The target was an acetyltransferase (GNAT) family protein from Geosporobacter subterraneus.

Target sequence: MVGIISYKVENDVLDMHRVAVHPLYFRRGIAEKLIHYIEEDNNRLTKAIVATGRGNKPAENLYLKNGYHKTKDLEIAKGVYITKFEKNLQHKACDEKRI

Starting binder sequence: GKSLKEEMIEFILKVMEVEKKWILNAPVTIDEKGKIIKAKPEKLISKEILKELNKKYIELLKRYQKEKENPDVFFLGFKPDPNKKPDGITLLQ

None of these binders was made or tested, and all structures and binding effects are predictions.

## Round 1

The binder received M to R at position 16, F to Y at 75 and P to I at 80. M16 had lain against the target's M1, V2, G3 and H22, F75 against A20, and P80 against I76 and I82. The modelled interaction became much weaker, and the starting design remained the parent sequence. R16 kept only a hydrogen bond to M1's backbone, Y75 grazed the surface, and I80 left both isoleucines. Lost hydrophobic packing probably mattered, though no single replacement could be blamed.

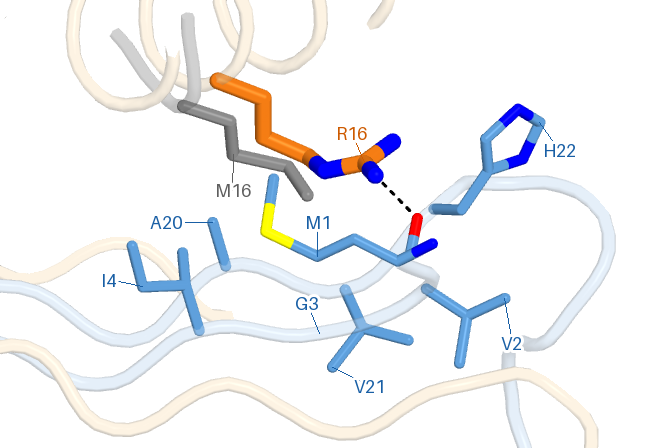
M to R at position 16 near target residues M1 to I4 and A20 to H22, with the old side chain gray, the new one orange and the target blue. Each close-up shows one of several predicted models, with close polar atoms joined by dashes; the description keeps to bonds found in a majority of the models.

## Round 2

The replacement was P to V at position 86, in a binder loop where proline rested on the target's E10, V13 and D15. It ranked far better and became the parent sequence. V86 only brushed the target's Y7, K8 and R18, but the pose shifted, and the binder's final strand now paired with the target's strand at I5 and Y7. The gain probably came from this rearrangement more than from valine's own contacts.

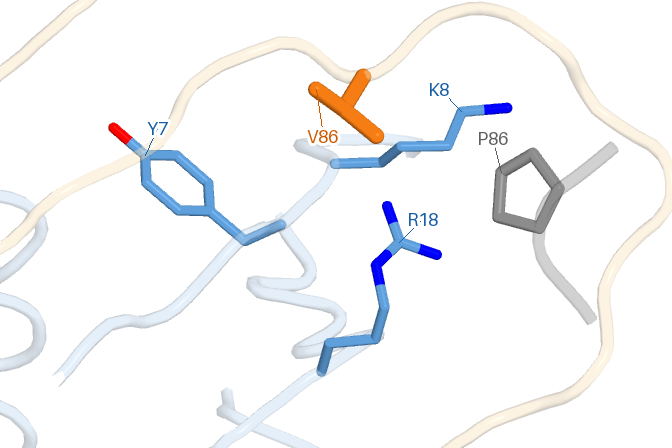
P to V at position 86 near target Y7, K8 and R18, with the old binder laid onto the new pose.

## Round 3

Three helix residues changed: I to M at position 9, L to I at 13 and L to M at 61. I9 had touched the target's P23, L13 both H22 and P23, and L61 G53 and V80. The calculation strongly disfavored the set, which was dropped. M9 and I13 kept their partners, but M61 scarcely reached its own. The pose moved, and the binder's V28 paired with target I5 as it had at the start, suggesting that the newer arrangement was sensitive to side-chain shape.

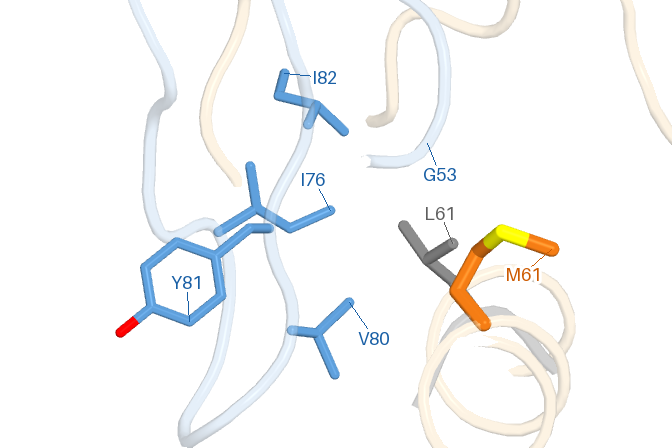
L to M at position 61, with target G53, I76, V80, Y81 and I82.

## Round 4

T to V at position 90 altered a residue in the binder's final strand that paired with the target's I5 backbone and touched Y37. Predicted binding was essentially unchanged, and the parent sequence stayed. Valine preserved both contacts and added packing on I5. Being branched like threonine, it presumably fitted the strand equally well.

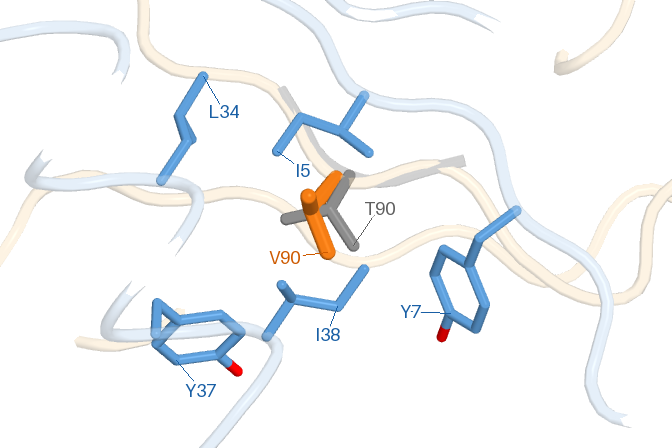
T to V at position 90, among target I5, Y7, L34, Y37 and I38.

## Round 5

In the binder's first helix, I to N at position 9 replaced a side chain lying on the target's P23. The variant ranked worse and was set aside. Asparagine still touched P23, but the pose shifted and the binder's K38 lost its packing on target D41. The local contacts did not explain the decline.

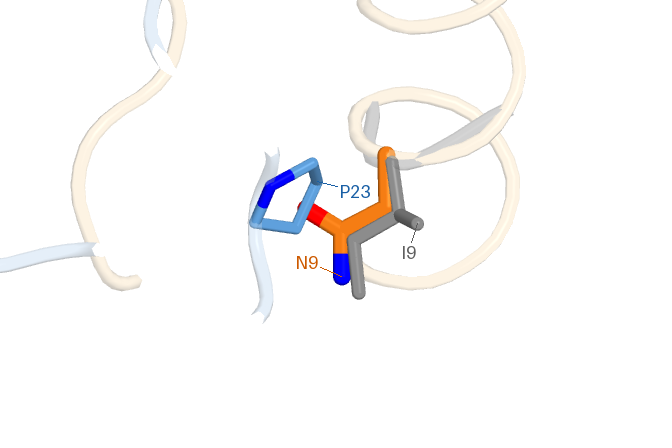
I to N at position 9, beside target P23.

## Round 6

A turn further along, L to H at position 13 changed a residue nestled against the target's H22 and P23. This was predicted to impair binding severely and was not kept. Histidine hydrogen-bonded to H22 but gave up the packing, and in a shifted pose the binder's D87 lost its backbone pairing with target Y7. A polar bond was apparently a poor substitute for leucine's nonpolar fit.

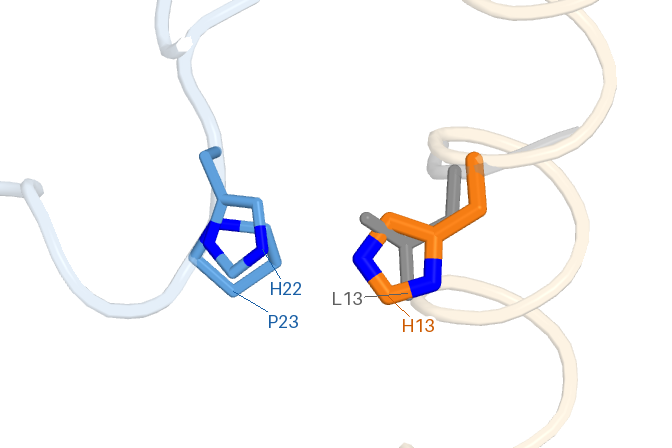
L to H at position 13, facing target H22 and P23.

## Round 7

The loop replacements were K to G at position 68, K to S at 84 and V to P at 86. Neither lysine had a steady target contact, and V86 skimmed Y7, K8 and R18. The modelled interaction grew stronger, making this the parent sequence. G68 stayed clear of the target and S84 barely met K8 and H17, while the restored proline settled on S6, Y7 and H17, a different site from its original one. That packing may have helped, but its share could not be separated from the removal of the lysines.

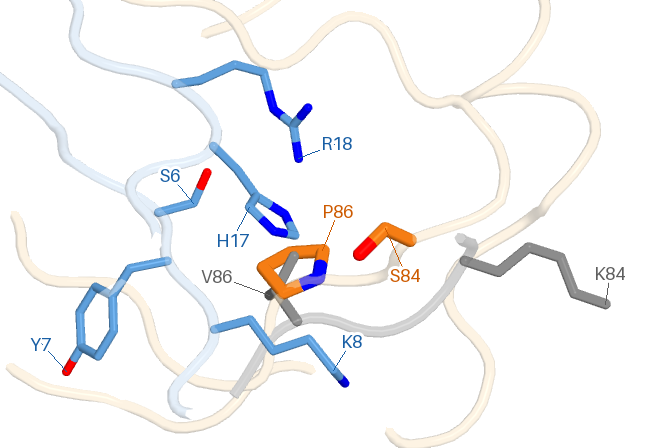
V to P at position 86 and K to S at 84, near target S6, Y7, K8, H17 and R18.

## Round 8

This round combined I to N at position 9, E to S at 42 and T to V at 90. I9 had touched the target's P23, E42 had no lasting partner, and T90 paired with I5 while lying on Y37 and I38. The calculation favored the combination, and all three were carried forward. N9 stayed on P23, S42 made no steady contact, and V90 added packing on I5 and L34. A methyl in place of a hydroxyl plausibly suited that hydrophobic patch. Yet neither V90 nor N9 had helped alone in the earlier parent sequence, so the gain may have depended on context or on S42.

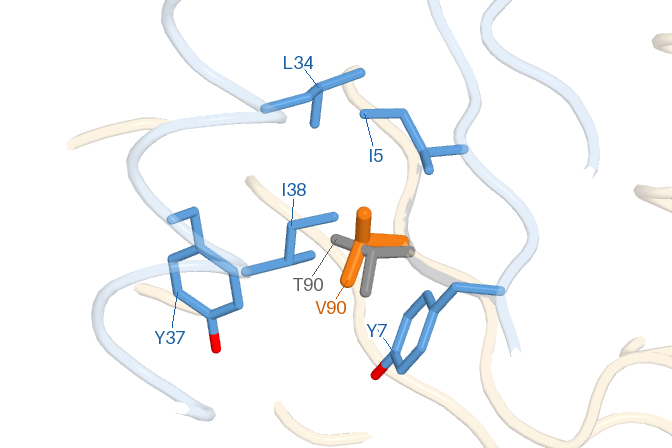
T to V at position 90, with target I5, Y7, L34, Y37 and I38.

## Round 9

Next came N to Q at position 9, K to R at 62 and G to V at 88. The old residues had met the target's P23, V80 and Y7 backbone, respectively. The ranking hardly moved, so the parent sequence stood. All those contacts survived, and V88 added packing on Y7, while the binder's V90 slipped off target L34. Small gains and losses may have cancelled.

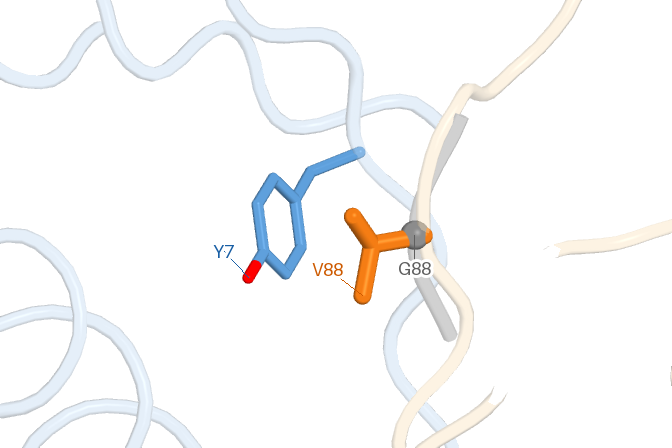
G to V at position 88, beside target Y7.

## Round 10

The binder took F to L at positions 74 and 75, and D to E at 87. F74 had grazed the target's F26 and N56, F75 had packed on A20 and bonded to N56 through its backbone, and D87 had contacted Y7, K8 and V9. The calculation showed no real preference, and nothing was adopted. L74 rested on N56, L75 kept phenylalanine's contacts, and E87 lost the hydrogen bond to V9. An aromatic ring seemed unnecessary at either 74 or 75.

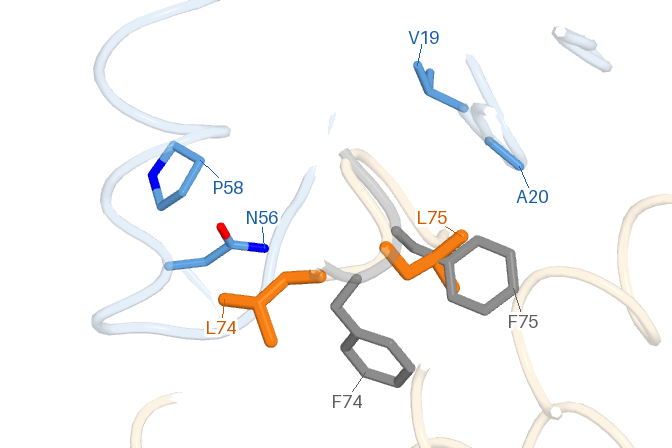
F to L at positions 74 and 75, near target V19, A20, N56 and P58.

## Round 11

V to I at position 15, V to A at 73 and P to I at 86 were tried together. V15 had barely reached the target's R18, V73 had covered P23 and F26, and P86 had sat on S6, Y7 and H17. The modelled interaction weakened, and the set was discarded. I15 packed on R18 and I86 kept proline's partners, but the smaller A73 lost P23. That gap, or a looser loop without proline, could have been responsible.

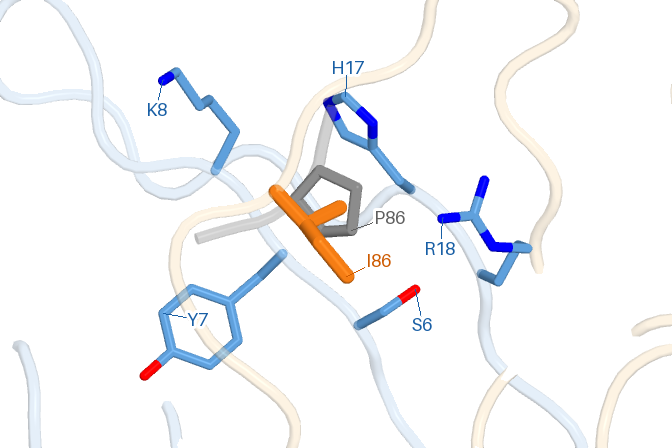
P to I at position 86, with target S6, Y7, K8, H17 and R18.

## Round 12

G to E at position 77 put a side chain in the binder's third strand, where glycine's backbone paired with the target's V19. The design ranked far worse and went no further. Glutamate kept the pairing, pressed against V19, A51 and T52, and hydrogen-bonded to T52, while the binder's Y57 lost its bond to target G53. The site probably had too little room for a long, charged side chain.

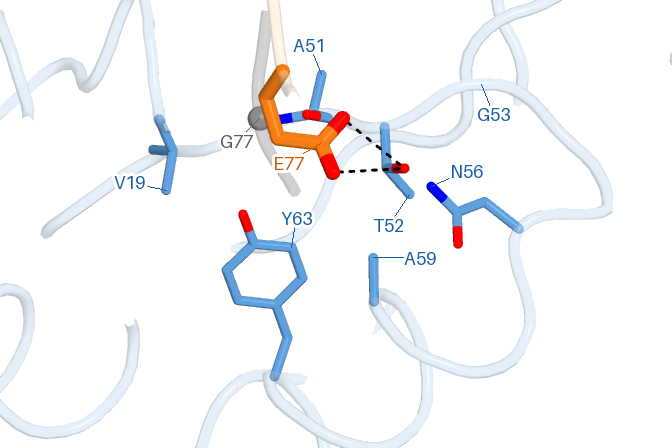
G to E at position 77, surrounded by target residues including V19, A51, T52 and G53.

## Round 13

The replacements were I to F at position 58, L to F at 76 and V to P at 90. I58 had touched the target's I76 and V80, L76 had packed among V19, A59 and L62, and V90 had paired with I5. A large loss of binding was predicted, leaving the parent sequence in place. F58 lost V80, whereas F76 additionally reached V21, A31 and P58. In the shifted pose, P90 abandoned its site and the binder's V28 took over the pairing with I5. Proline lacks the backbone NH used in strand pairing, making it the likeliest cause, though it was not tested alone.

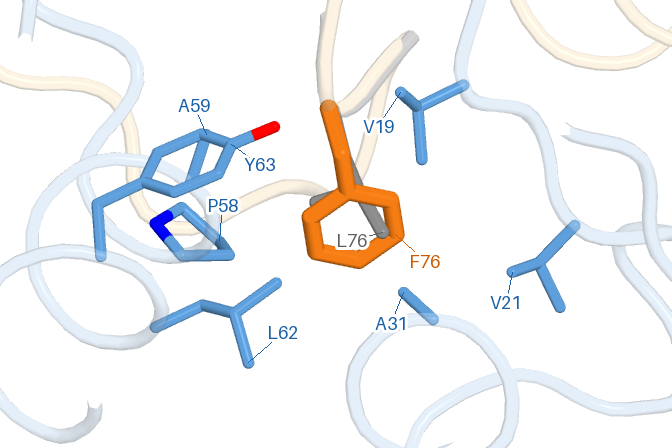
L to F at position 76, among target V19, V21, A31, P58, A59, L62 and Y63.

## Round 14

This variant carried E to V at position 19, Y to F at 57 and F to H at 75. E19 had formed a salt bridge with the target's R18 and a hydrogen bond with S6, Y57 had bonded to G53's backbone, and F75 had lain on A20. It was disfavored by the calculation and dropped. V19 moved onto the target's M1 and I4, F57 hardly touched G53, and H75 traded A20 for a hydrogen bond and packing with R18. The new contacts apparently did not repay the lost ones.

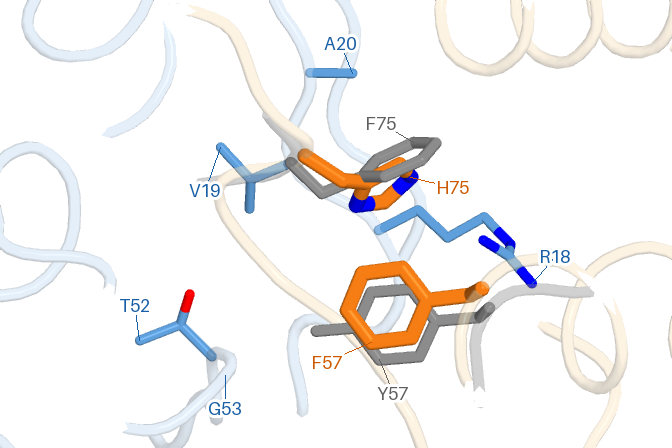
F to H at position 75 and Y to F at 57, near target R18, V19, A20, T52 and G53.

## Round 15

The binder received N to D at position 9, I to V at 12 and L to I at 50. N9 and I12 had both touched the target's P23, and L50 had only skimmed R18. Predicted binding stayed about level, and the parent sequence was retained. D9 and V12 still met P23, while I50 had no steady partner, suggesting that little depended on these exact side chains.

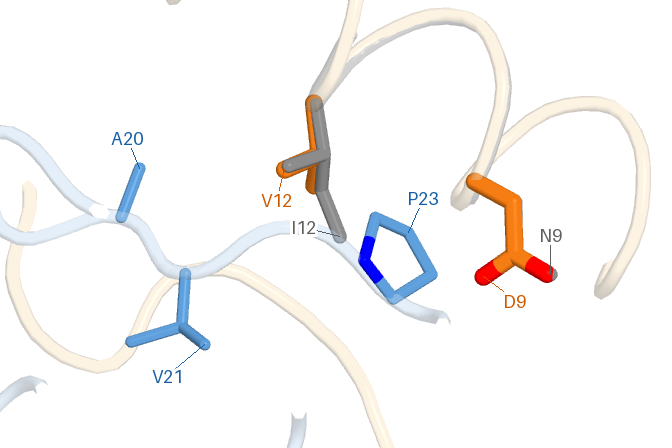
I to V at position 12 and N to D at 9, near target A20, V21 and P23.

## Round 16

I to N at position 12 placed a polar group where isoleucine had leaned on the target's P23. The variant ranked alongside the parent sequence and did not displace it. Asparagine maintained the contact, so this helix position probably did not need a hydrophobic residue.

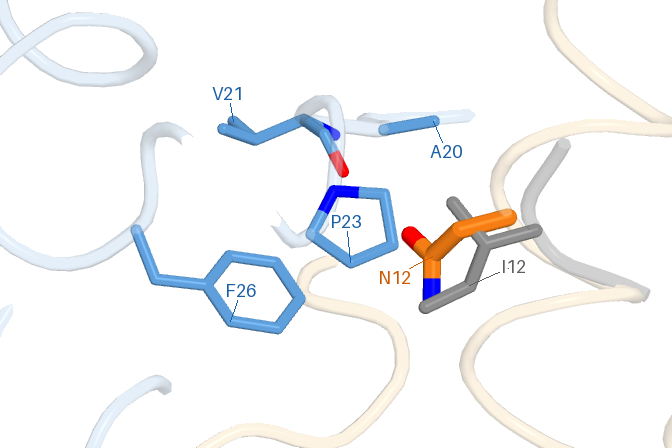
I to N at position 12, with target A20, V21, P23 and F26.

## Round 17

D to V at position 31 and I to F at 36 accompanied K to L at 85. D31 had touched the target's Y37, I36 both L34 and Y37, and K85 had brushed K8 and H17. The set was predicted to impair binding and was rejected. V31 lost its contact, F36 extended to K33, and L85's backbone bonded to K8. The binder's V90 also lost packing on target I5 and L34, perhaps because the bulkier phenylalanine crowded their shared patch.

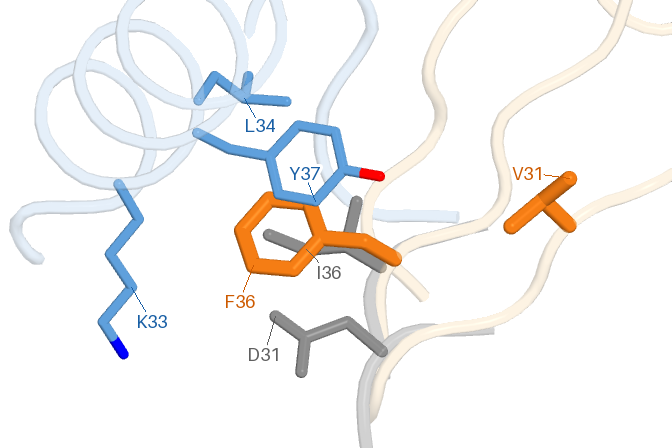
I to F at position 36 and D to V at 31, facing target K33, L34 and Y37.

## Round 18

Here the replacements were N to D at position 9, E to M at 19 and K to D at 79. N9 had touched the target's P23, while E19 and K79 had made salt bridges with its R18 and D15. The modelled interaction was weaker, so the parent sequence stayed. D9 remained on P23, and M19 packed on I4 and R18 without the bridge. D79 found the target's K84 but sat close to the like charge of D15. Poorer charge matching was the likely cost, though the two bridges were not tested separately.

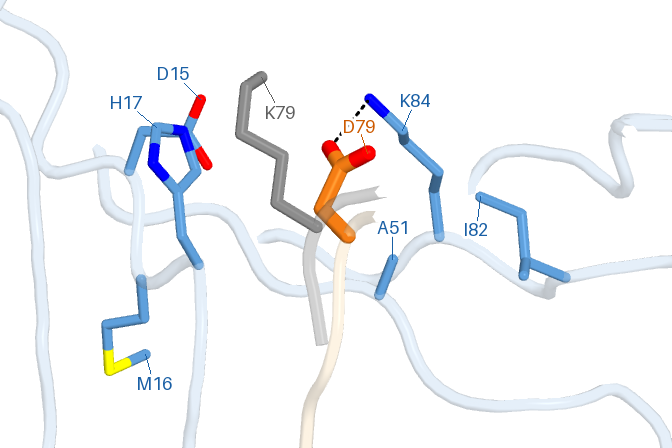
K to D at position 79, near target residues including D15, H17 and K84.

## Round 19

L to W at position 76 enlarged the binder side chain lodged among the target's V19, A59 and L62. The calculation was indifferent, and leucine was kept. Tryptophan preserved the backbone bonds to V19 and Y63 and also reached V21, A31 and P58, as phenylalanine had. The pocket apparently accepted extra bulk without rewarding it.

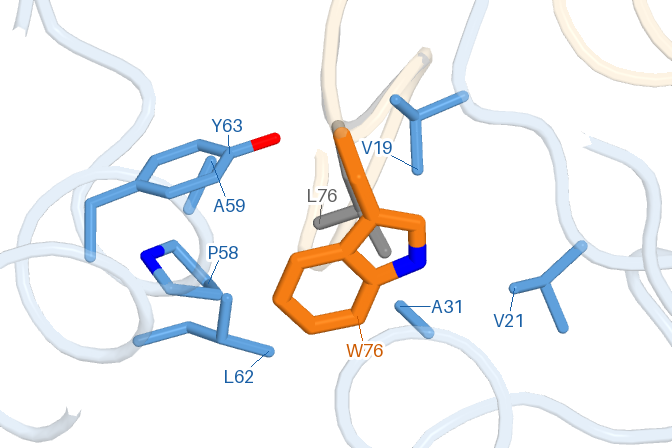
L to W at position 76, among target V19, V21, A31, P58, A59, L62 and Y63.

## The design and its target

The best design came from round 8 and ranked far better than the start, with a confidently predicted interface. It carried N9, S42, G68, S84 and V90, position 86 having returned to proline.

Final sequence: GKSLKEEMNEFILKVMEVEKKWILNAPVTIDEKGKIIKAKPSKLISKEILKELNKKYIELLKRYQKEGENPDVFFLGFKPDPNSKPDGIVLLQ

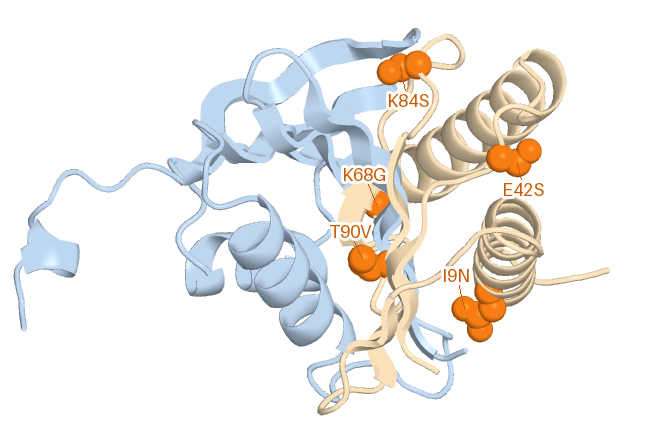
The whole final complex, with the target pale blue, the binder pale orange and side chains differing from the start as orange spheres.

The predictions favored a binder that paired backbones with the target in two places: binder residues 76 to 79 along the target's H17, V19 and A51, and 87 to 92 along its V2 to Y7. These strands worked with glycine at 77, leucine or a larger hydrophobe at 76, and a small branched residue at 90.

Around them, the favored designs kept nonpolar packing from the binder's L13 and M16 on the target's H22 and nearby residues, V73 on P23 and F26, I36 on L34 and Y37, and I58 and L61 on V80. They also matched charges, with binder E19, K38 and K79 facing target R18, D41 and D15. Binder positions 9 and 12 accepted polar residues in the later designs.

The calculation argued most clearly against glutamate at 77 and histidine at 13. Less certainly, because they came in combinations, it disfavored proline at 90, arginine at 16 and removal of the salt bridges at 19 and 79.